User: What surface does this minibinder cover on its target, an NlpC/P60 domain-containing protein from Flavobacteriaceae?

Target: MNRKLLLLILILSFITFRYCTQGKSENSKENVSENSQVLKVDKLLKVANSYKGVAYRAGGTSRKGMDCSGLVNTSFKQINVSLPRSSKAMSTHGKAIDLNEVQIGDLLFFDIARLKGGVNHVGLVTSTSNGNIQFIHSTTSKGVIVSSMNEAYWKKEFVKAKRIL

Starting binder: SKKFERRYRILQIQRQMALTLIAMARMEVEMAERNGDKKDTREYKAMLRFLMRALRQTEREMRETMVMLKAARRLDAANNQ

Here is the predicted structure of the unmutated complex.
């Protein structure tokens, strides 16, 4: 009778099961990159959403007040991504994205009609549910709020979308 | 998120297997000690140490997978598939 042999066989089966069920795919280059992306985007959205209701302040980057690019700059800083401070400079970074391919974490750039000279406003996409692109941004009238690309005003003022991550 | 759900279920199975094997190894250590068999006691204790280490690693991986699963679920909800 070999209870020791039986236990060793069971332990070997356990080791084999662990190897077959997780070892290869967990450390693949593709999986590590994908997991890192999921965590970065999740944290970015959590940080940005935590600023809802913060009042507008030109040049602001804190809970005492934020402007449009300050919100985005500060949020990306929390995931160790440095962006230029102005919305115009930000708009030259990242991969160009068509509106129909926009994903959460992408940036939307606008040229609000009062200012001529291109991009003057930026928002961060927080949802694309049911084709309704929603973005968080800091507005002069309401501070940090979530708005929709289904609104005619934002659709008209839209310039381009960029993917940083 | 289906990927992480499946991963978590597999880790749960591994955890139960480890706990069962740990219980068996503890019984064998106790029996070997009662019989005065120092060689078997040493060998079963080595098996027990290996299994305890495997259990700790599995539980760490479960915590990490849960973090990933929660993040993926939040992103899936935001995209509404």
């Amino acid at each position: 009778m070999n209870r020791k042999l039986l236990l060793l066989i069971l332990i070997l089966s356990f080791i084999t099961f662990r190897y077959c069920t997780q070892g290869k795919s967990e450390n693949s280059k593709e999986n590590v990159s994908e997991n890192s992306q999921v965590l970065k985007v999740d944290k970015l959205l959590k940080v940005a959403n935590s600023y809802k209701g913060v009042a507008y302040r030109a040049g602001g980057t804190s809970r005492k007040g934020m402007d449009c690019s300050g919100l985005v700059n500060t949020s990306f800083k929390q995931i160790n991504v440095s962006l230029p401070r102005s919305s115009k400079a930000m708009s030259t970074h990242g991969k160009a994205i068509d509106l129909n391919e926009v994903q959460i974490g992408d940036l939307l750039f606008f040229d609000i009609a009062r200012l001529k000279g291109g991009v003057n406003h930026v928002g961060l996409v927080t949802s694309t549910s049911n084709g309704n692109i929603q973005f968080i941004h800091s507005t002069t009238s309401k501070g940090v709020i979530v708005s929709s690309m289904n609104e005619a005003y934002w659709k008209k003022e839209f310039v381009k979308a960029k993917r940083i991550l | 998120s289906k990927k992480f759900e499946r991963r978590y279920r597999i880790l749960q199975i591994q955890r139960q297997m480890a706990l069962t094997l740990i219980a068996m190894a503890r019984m064998e250590v106790e029996m070997a000690e009662r019989n005065g068999d120092k060689k078997d006691t040493r060998e079963y204790k080595a098996m027990l140490r290996f299994l305890m280490r495997a259990l700790r690693q599995t539980e760490r991986e479960m915590r990490e997978t849960m973090v990933m699963l929660k993040a993926a679920r939040r992103l899936d909800a935001a995209n509404n598939q």

Reply: The binder's two helices lie along a largely hydrophobic helical stretch at the target's N-terminus. They continue over a more polar, acidic region, and the binder's tail reaches a strand and its neighboring loops. These structures and all the binding effects that follow may be plausible, but they are predictions, not measurements.

User: What happens with K3R and A54E in the binder?

Reply: This mutant is favored by the calculation and becomes the current lead. In the first helix, K3 hydrogen-bonds to target N31 and pairs with E34. Arginine, with its broader charged group, engages target E26 and N35 as well. In the second helix, E54 keeps alanine's contact with target F14 and adds a salt bridge to target R18, which also gains bonds to binder Q14, T58 and E61 while losing Q57. Either change could account for the gain.

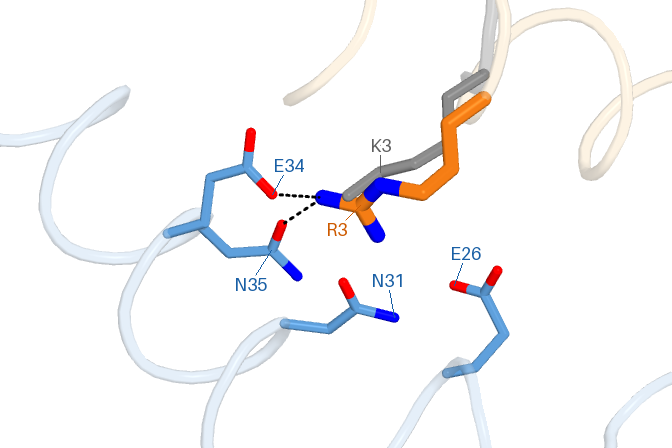
K3R, with the old side chain in gray, the new one in orange, and target E26, N31, E34 and N35 in blue. Throughout, dashed lines are the polar contacts of just the one model drawn; the text counts only contacts that most of the models share.

User: How about F4S with R74L?

Reply: The calculation disfavors the pair relative to the current lead. Serine loses the ring's contact with target N35. Leucine, late in the second helix, rests against target L39 and D42, removing a positive charge near target K46 but also the salt bridge to D42. Binder R3 also lets go of target N31, E34 and N35, so the cost may arise at either site.

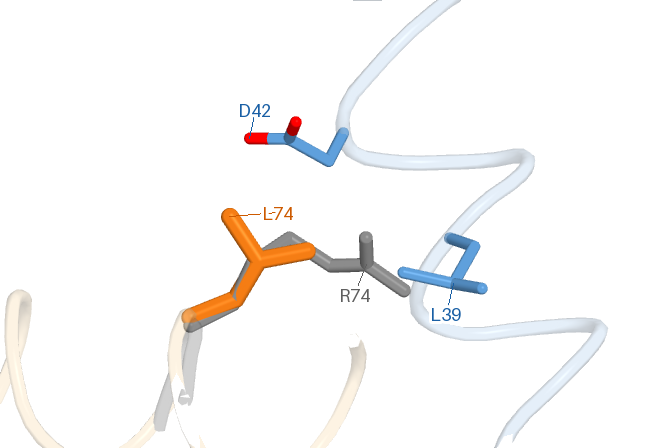
R74L near target L39 and D42, with the old binder laid onto the new pose.

User: And M68S with A72L?

Reply: This mutant is disfavored too. In the second helix, M68 spans target N35, V38 and L39, whereas serine only hydrogen-bonds to N35. L72 meets target V38 more fully than alanine does, but that probably cannot replace methionine's nonpolar coverage. Binder R3 also loses its bonds to target E26 and N35.

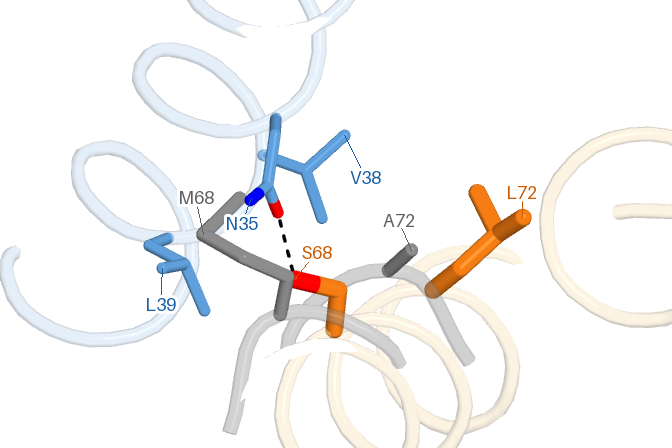
M68S and A72L beside target N35, V38 and L39.

User: What do E54A and T58I do?

Reply: The calculation is indifferent, so the current lead stays. Alanine gives up the salt bridge to target R18 but still touches F14, and isoleucine trades threonine's hydrogen bond to R18 for packing against both. Either that packing compensates, or those polar links contribute little.

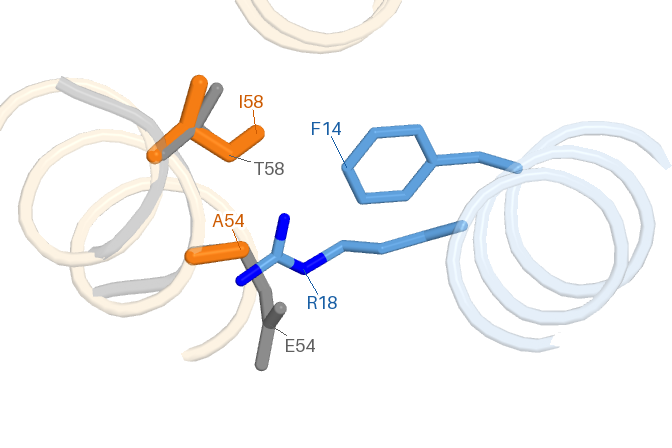
E54A and T58I with target F14 and R18.

User: What about L51F and N80L?

Reply: They come out about level with the current lead and are not kept. Phenylalanine covers target I11 and F14 just as leucine does, while binder A18 loses touch with F14. In the tail, position 80 swaps a backbone hydrogen bond with target N130 for one to S129. The added bulk seems to find no useful new surface.

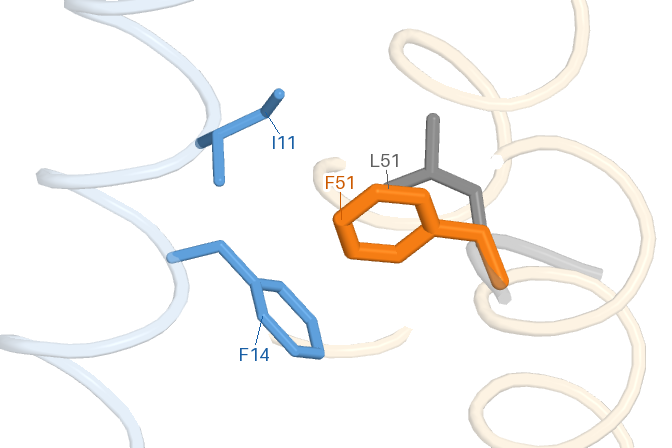
L51F next to target I11 and F14.

User: How does the binder fare with R3N and N79D?

Reply: It is disfavored by the calculation. Short, neutral asparagine holds none of arginine's contacts with target E26, N31, E34 and N35, although binder R7 picks up a salt bridge to E26. In the tail, D79 still meets target I104 and T128. The lost arginine is the likelier cause, but the new negative charge could also matter.

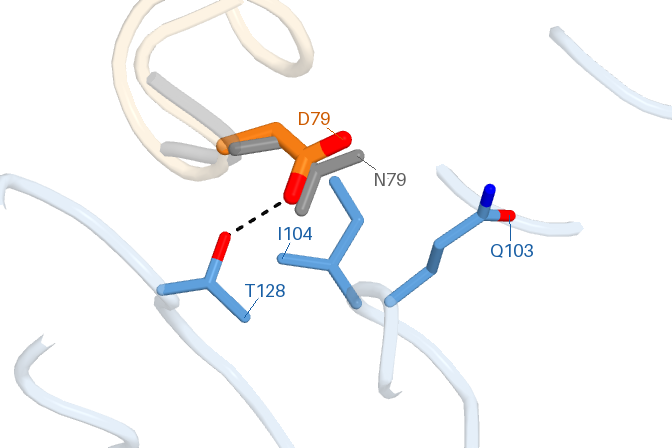
N79D among target Q103, I104 and T128.

User: Suppose the first helix takes M17Y and L21Y?

Reply: The result is essentially unchanged, and neither is adopted. Y17 lies against target F14 and F17 as methionine does. Y21 retains leucine's contacts with target L10 and F14 but loses I11. This hydrophobic face appears to accept aromatic rings without rewarding them.

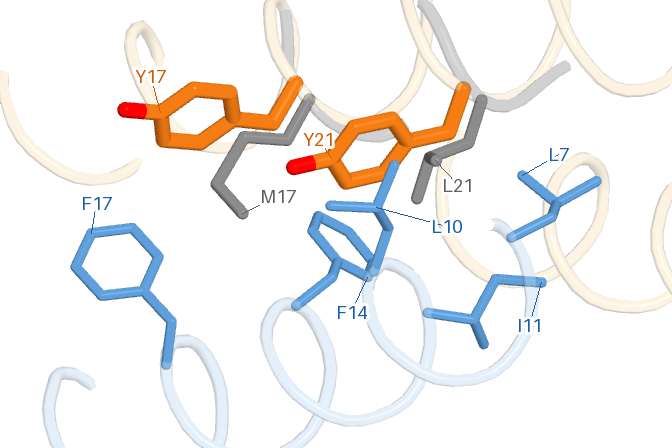
L21Y and M17Y along target L7, L10, I11, F14 and F17.

User: What comes of R7P with D40S?

Reply: The calculation disfavors this combination. Binder R7 leans on target E26, while proline only grazes S25, and binder R3 loses its hold on target E26 and N31. In the second helix, S40 reduces a salt bridge with target K4 to a hydrogen bond. Proline lacks the backbone NH that helices rely on, so strain may add to the loss of charge pairing.

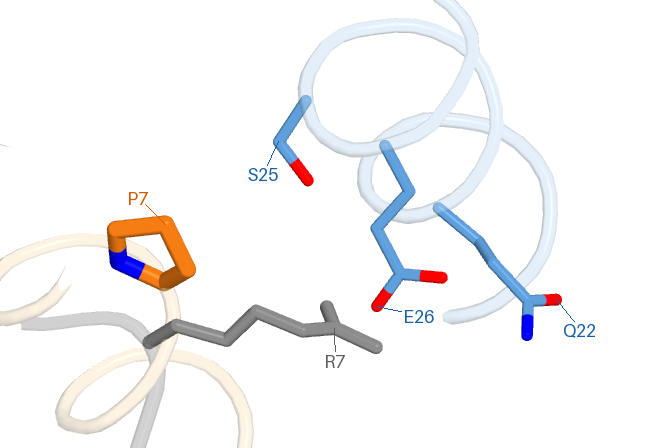
R7P near target Q22, S25 and E26.

User: And E61Q alone?

Reply: It is neither favored nor disfavored, so E61 stays. That glutamate, midway along the second helix, forms a salt bridge with target R18 and a hydrogen bond with Q22. Glutamine merely brushes both, suggesting that these links add little.

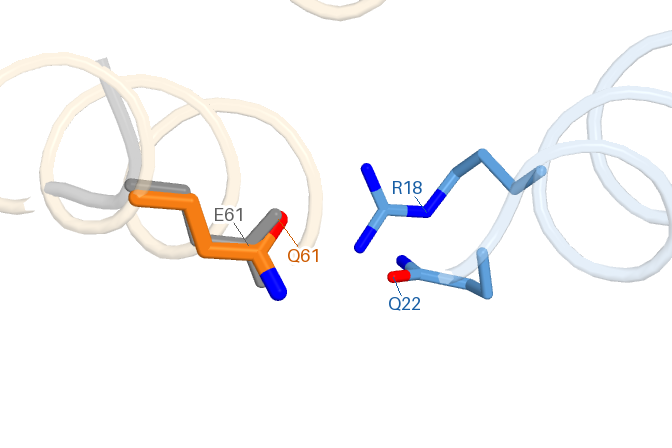
E61Q with target R18 and Q22.

User: What is the effect of L51I and T58W?

Reply: The mutant roughly ties with the current lead, which stands. Isoleucine keeps target I11 but no longer reaches F14, and tryptophan replaces the hydrogen bond to target R18 with a glancing touch. The contacts alone do not explain why these losses are tolerated.

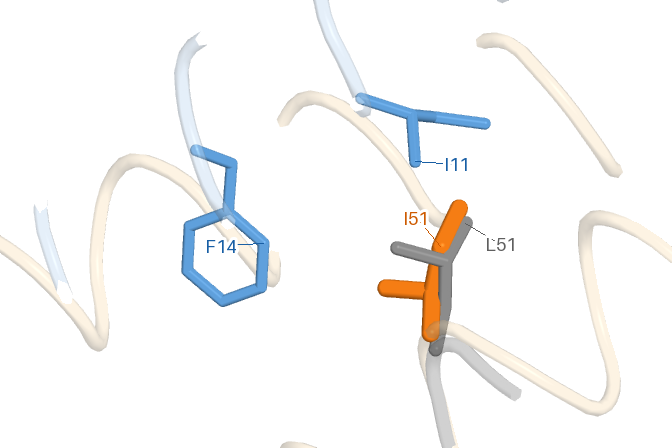
L51I beside target I11 and F14.

User: How about E61N?

Reply: The calculation has no real preference, and the change is left out. The shorter side chain has no lasting contact with the target, and binder Q14 and T58 also lose their hydrogen bonds to target R18. As with E61Q, much of the polar network there looks dispensable.

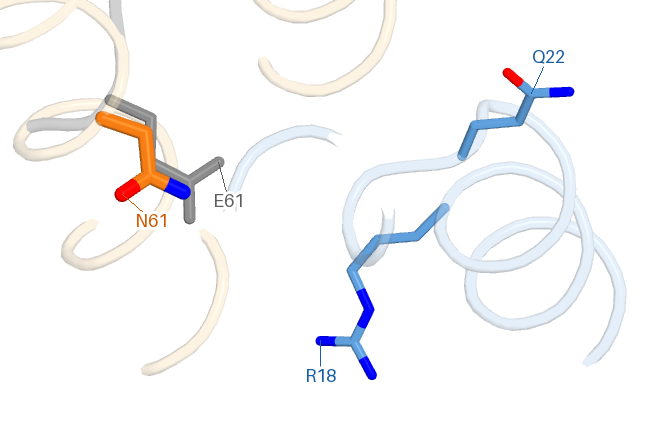
E61N with target R18 and Q22.

User: What does Q81S do?

Reply: It makes no appreciable difference, so Q81 remains. This C-terminal glutamine touches and hydrogen-bonds to target T128, while serine just skims S129, N130 and G131. Chain ends are often mobile, which may make their contacts worth little.

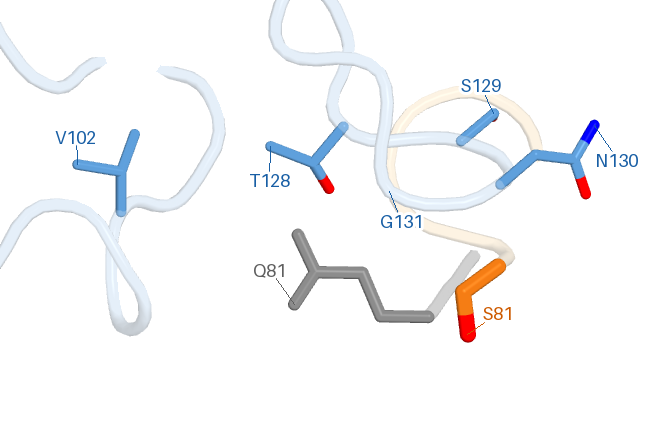
Q81S near target V102, T128, S129, N130 and G131.

User: And M17A with T58V?

Reply: This pair is neutral in the calculation and is not carried forward. Alanine keeps target F14 but loses F17, and valine rests against target R18 without threonine's hydrogen bond. Other first-helix residues, such as binder I13, still cover F17, perhaps cushioning the loss.

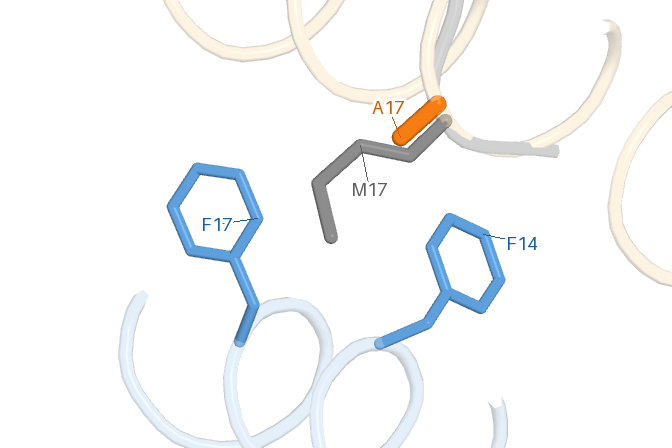
M17A facing target F14 and F17.

User: What happens with E28D and Y44F?

Reply: The outcome is about even, leaving the current lead in place. In the first helix, D28 preserves the salt bridge to the target's own R3 but loses glutamate's packing there. In the second, F44 keeps tyrosine's contacts with target K4 and L7 and adds target R3. Retaining the acid and the ring may be enough.

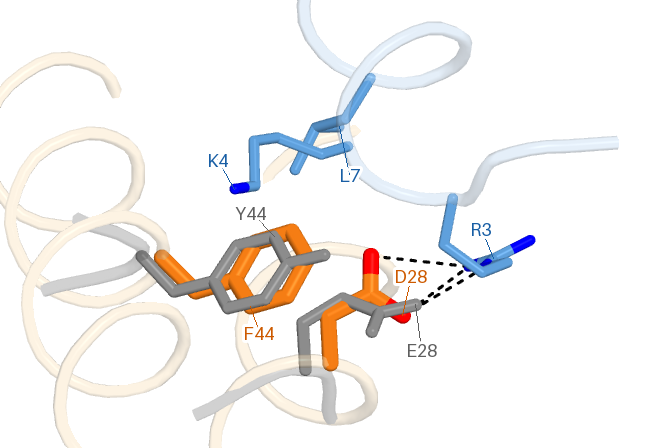
Y44F and E28D with target R3, K4 and L7.

User: What about N79S?

Reply: The calculation favors it, and it joins K3R and A54E in the current lead. Asparagine sits against target I104 and hydrogen-bonds to T128, whereas serine leaves I104 and bonds to T128 through its own backbone. The gain belongs to this change alone, though the contacts do not readily explain it. A small side chain may let the tail settle more comfortably.

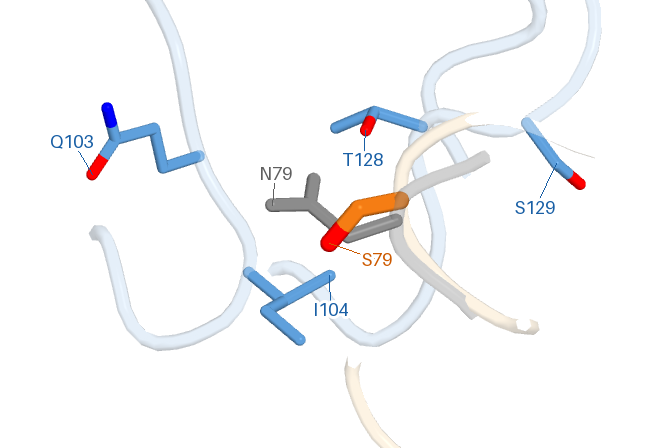
N79S among target Q103, I104, T128 and S129.

User: How do A71I and A78L fare?

Reply: They are favored by the calculation, and both enter the current lead. Near the end of the second helix, I71 adds target V38 to alanine's contact with D42. L78 keeps target I104 and the backbone hydrogen bonds to S127, T128 and S129, and now also nestles against S127. The larger nonpolar side chains probably fill space that alanine leaves open, though their shares cannot be separated.

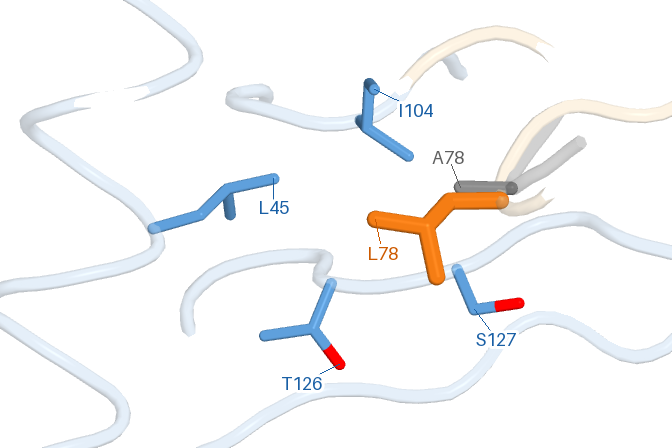
A78L beside target L45, I104, T126 and S127.

User: And R3W with I71M in the binder?

Reply: This mutant is strongly disfavored by the calculation and is dropped. Tryptophan touches target N31 but forfeits the salt bridges to E26 and E34 and the hydrogen bond to N35. M71 retains target V38 and D42 and adds L39. That points to the loss of arginine, in line with the R3N mutant, although neither mutant isolates it.

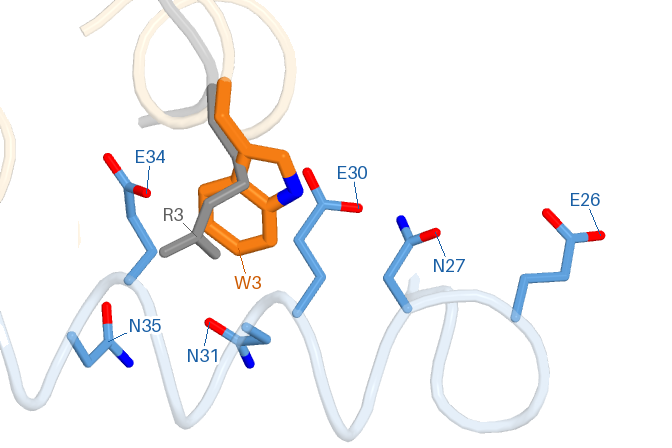
R3W with target E26, N27, E30, N31, E34 and N35.

User: Which design is best overall?

Reply: It is the one carrying K3R, A54E, A71I, A78L and N79S. The calculation strongly favors it over the start and models its interface with confidence.

Final binder: SKRFERRYRILQIQRQMALTLIAMARMEVEMAERNGDKKDTREYKAMLRFLMRELRQTEREMRETMVMLKIARRLDALSNQ

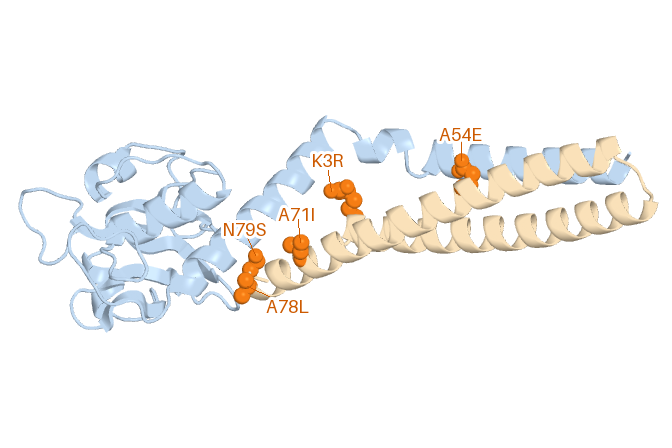
The whole final complex, with the target in pale blue, the binder in pale orange and the side chains that differ from the start as orange spheres.

User: What does this target want from a binder?

Reply: The predictions favor arginine at binder position 3, facing target E26 and E34. They also favor substantial nonpolar side chains at 68, 71 and 78, which with binder L75 cover the surface around target V38 and I104, and serine at 79, where the binder's backbone bonds to target T128. Of these preferences, only the serine rests on a single change.

Binder positions 17, 21 and 51 cover the hydrophobic face around target F14 and accept varied sizes, with no predicted gain from extra bulk. The polar links from binder 54, 58 and 61 to target R18 look optional. The predictions argue against an uncharged residue at binder position 3 and, with the same caution about paired changes, against shrinking F4 or M68, putting proline in the first helix, or giving up the salt bridges from binder D40 and R74 to target K4 and D42.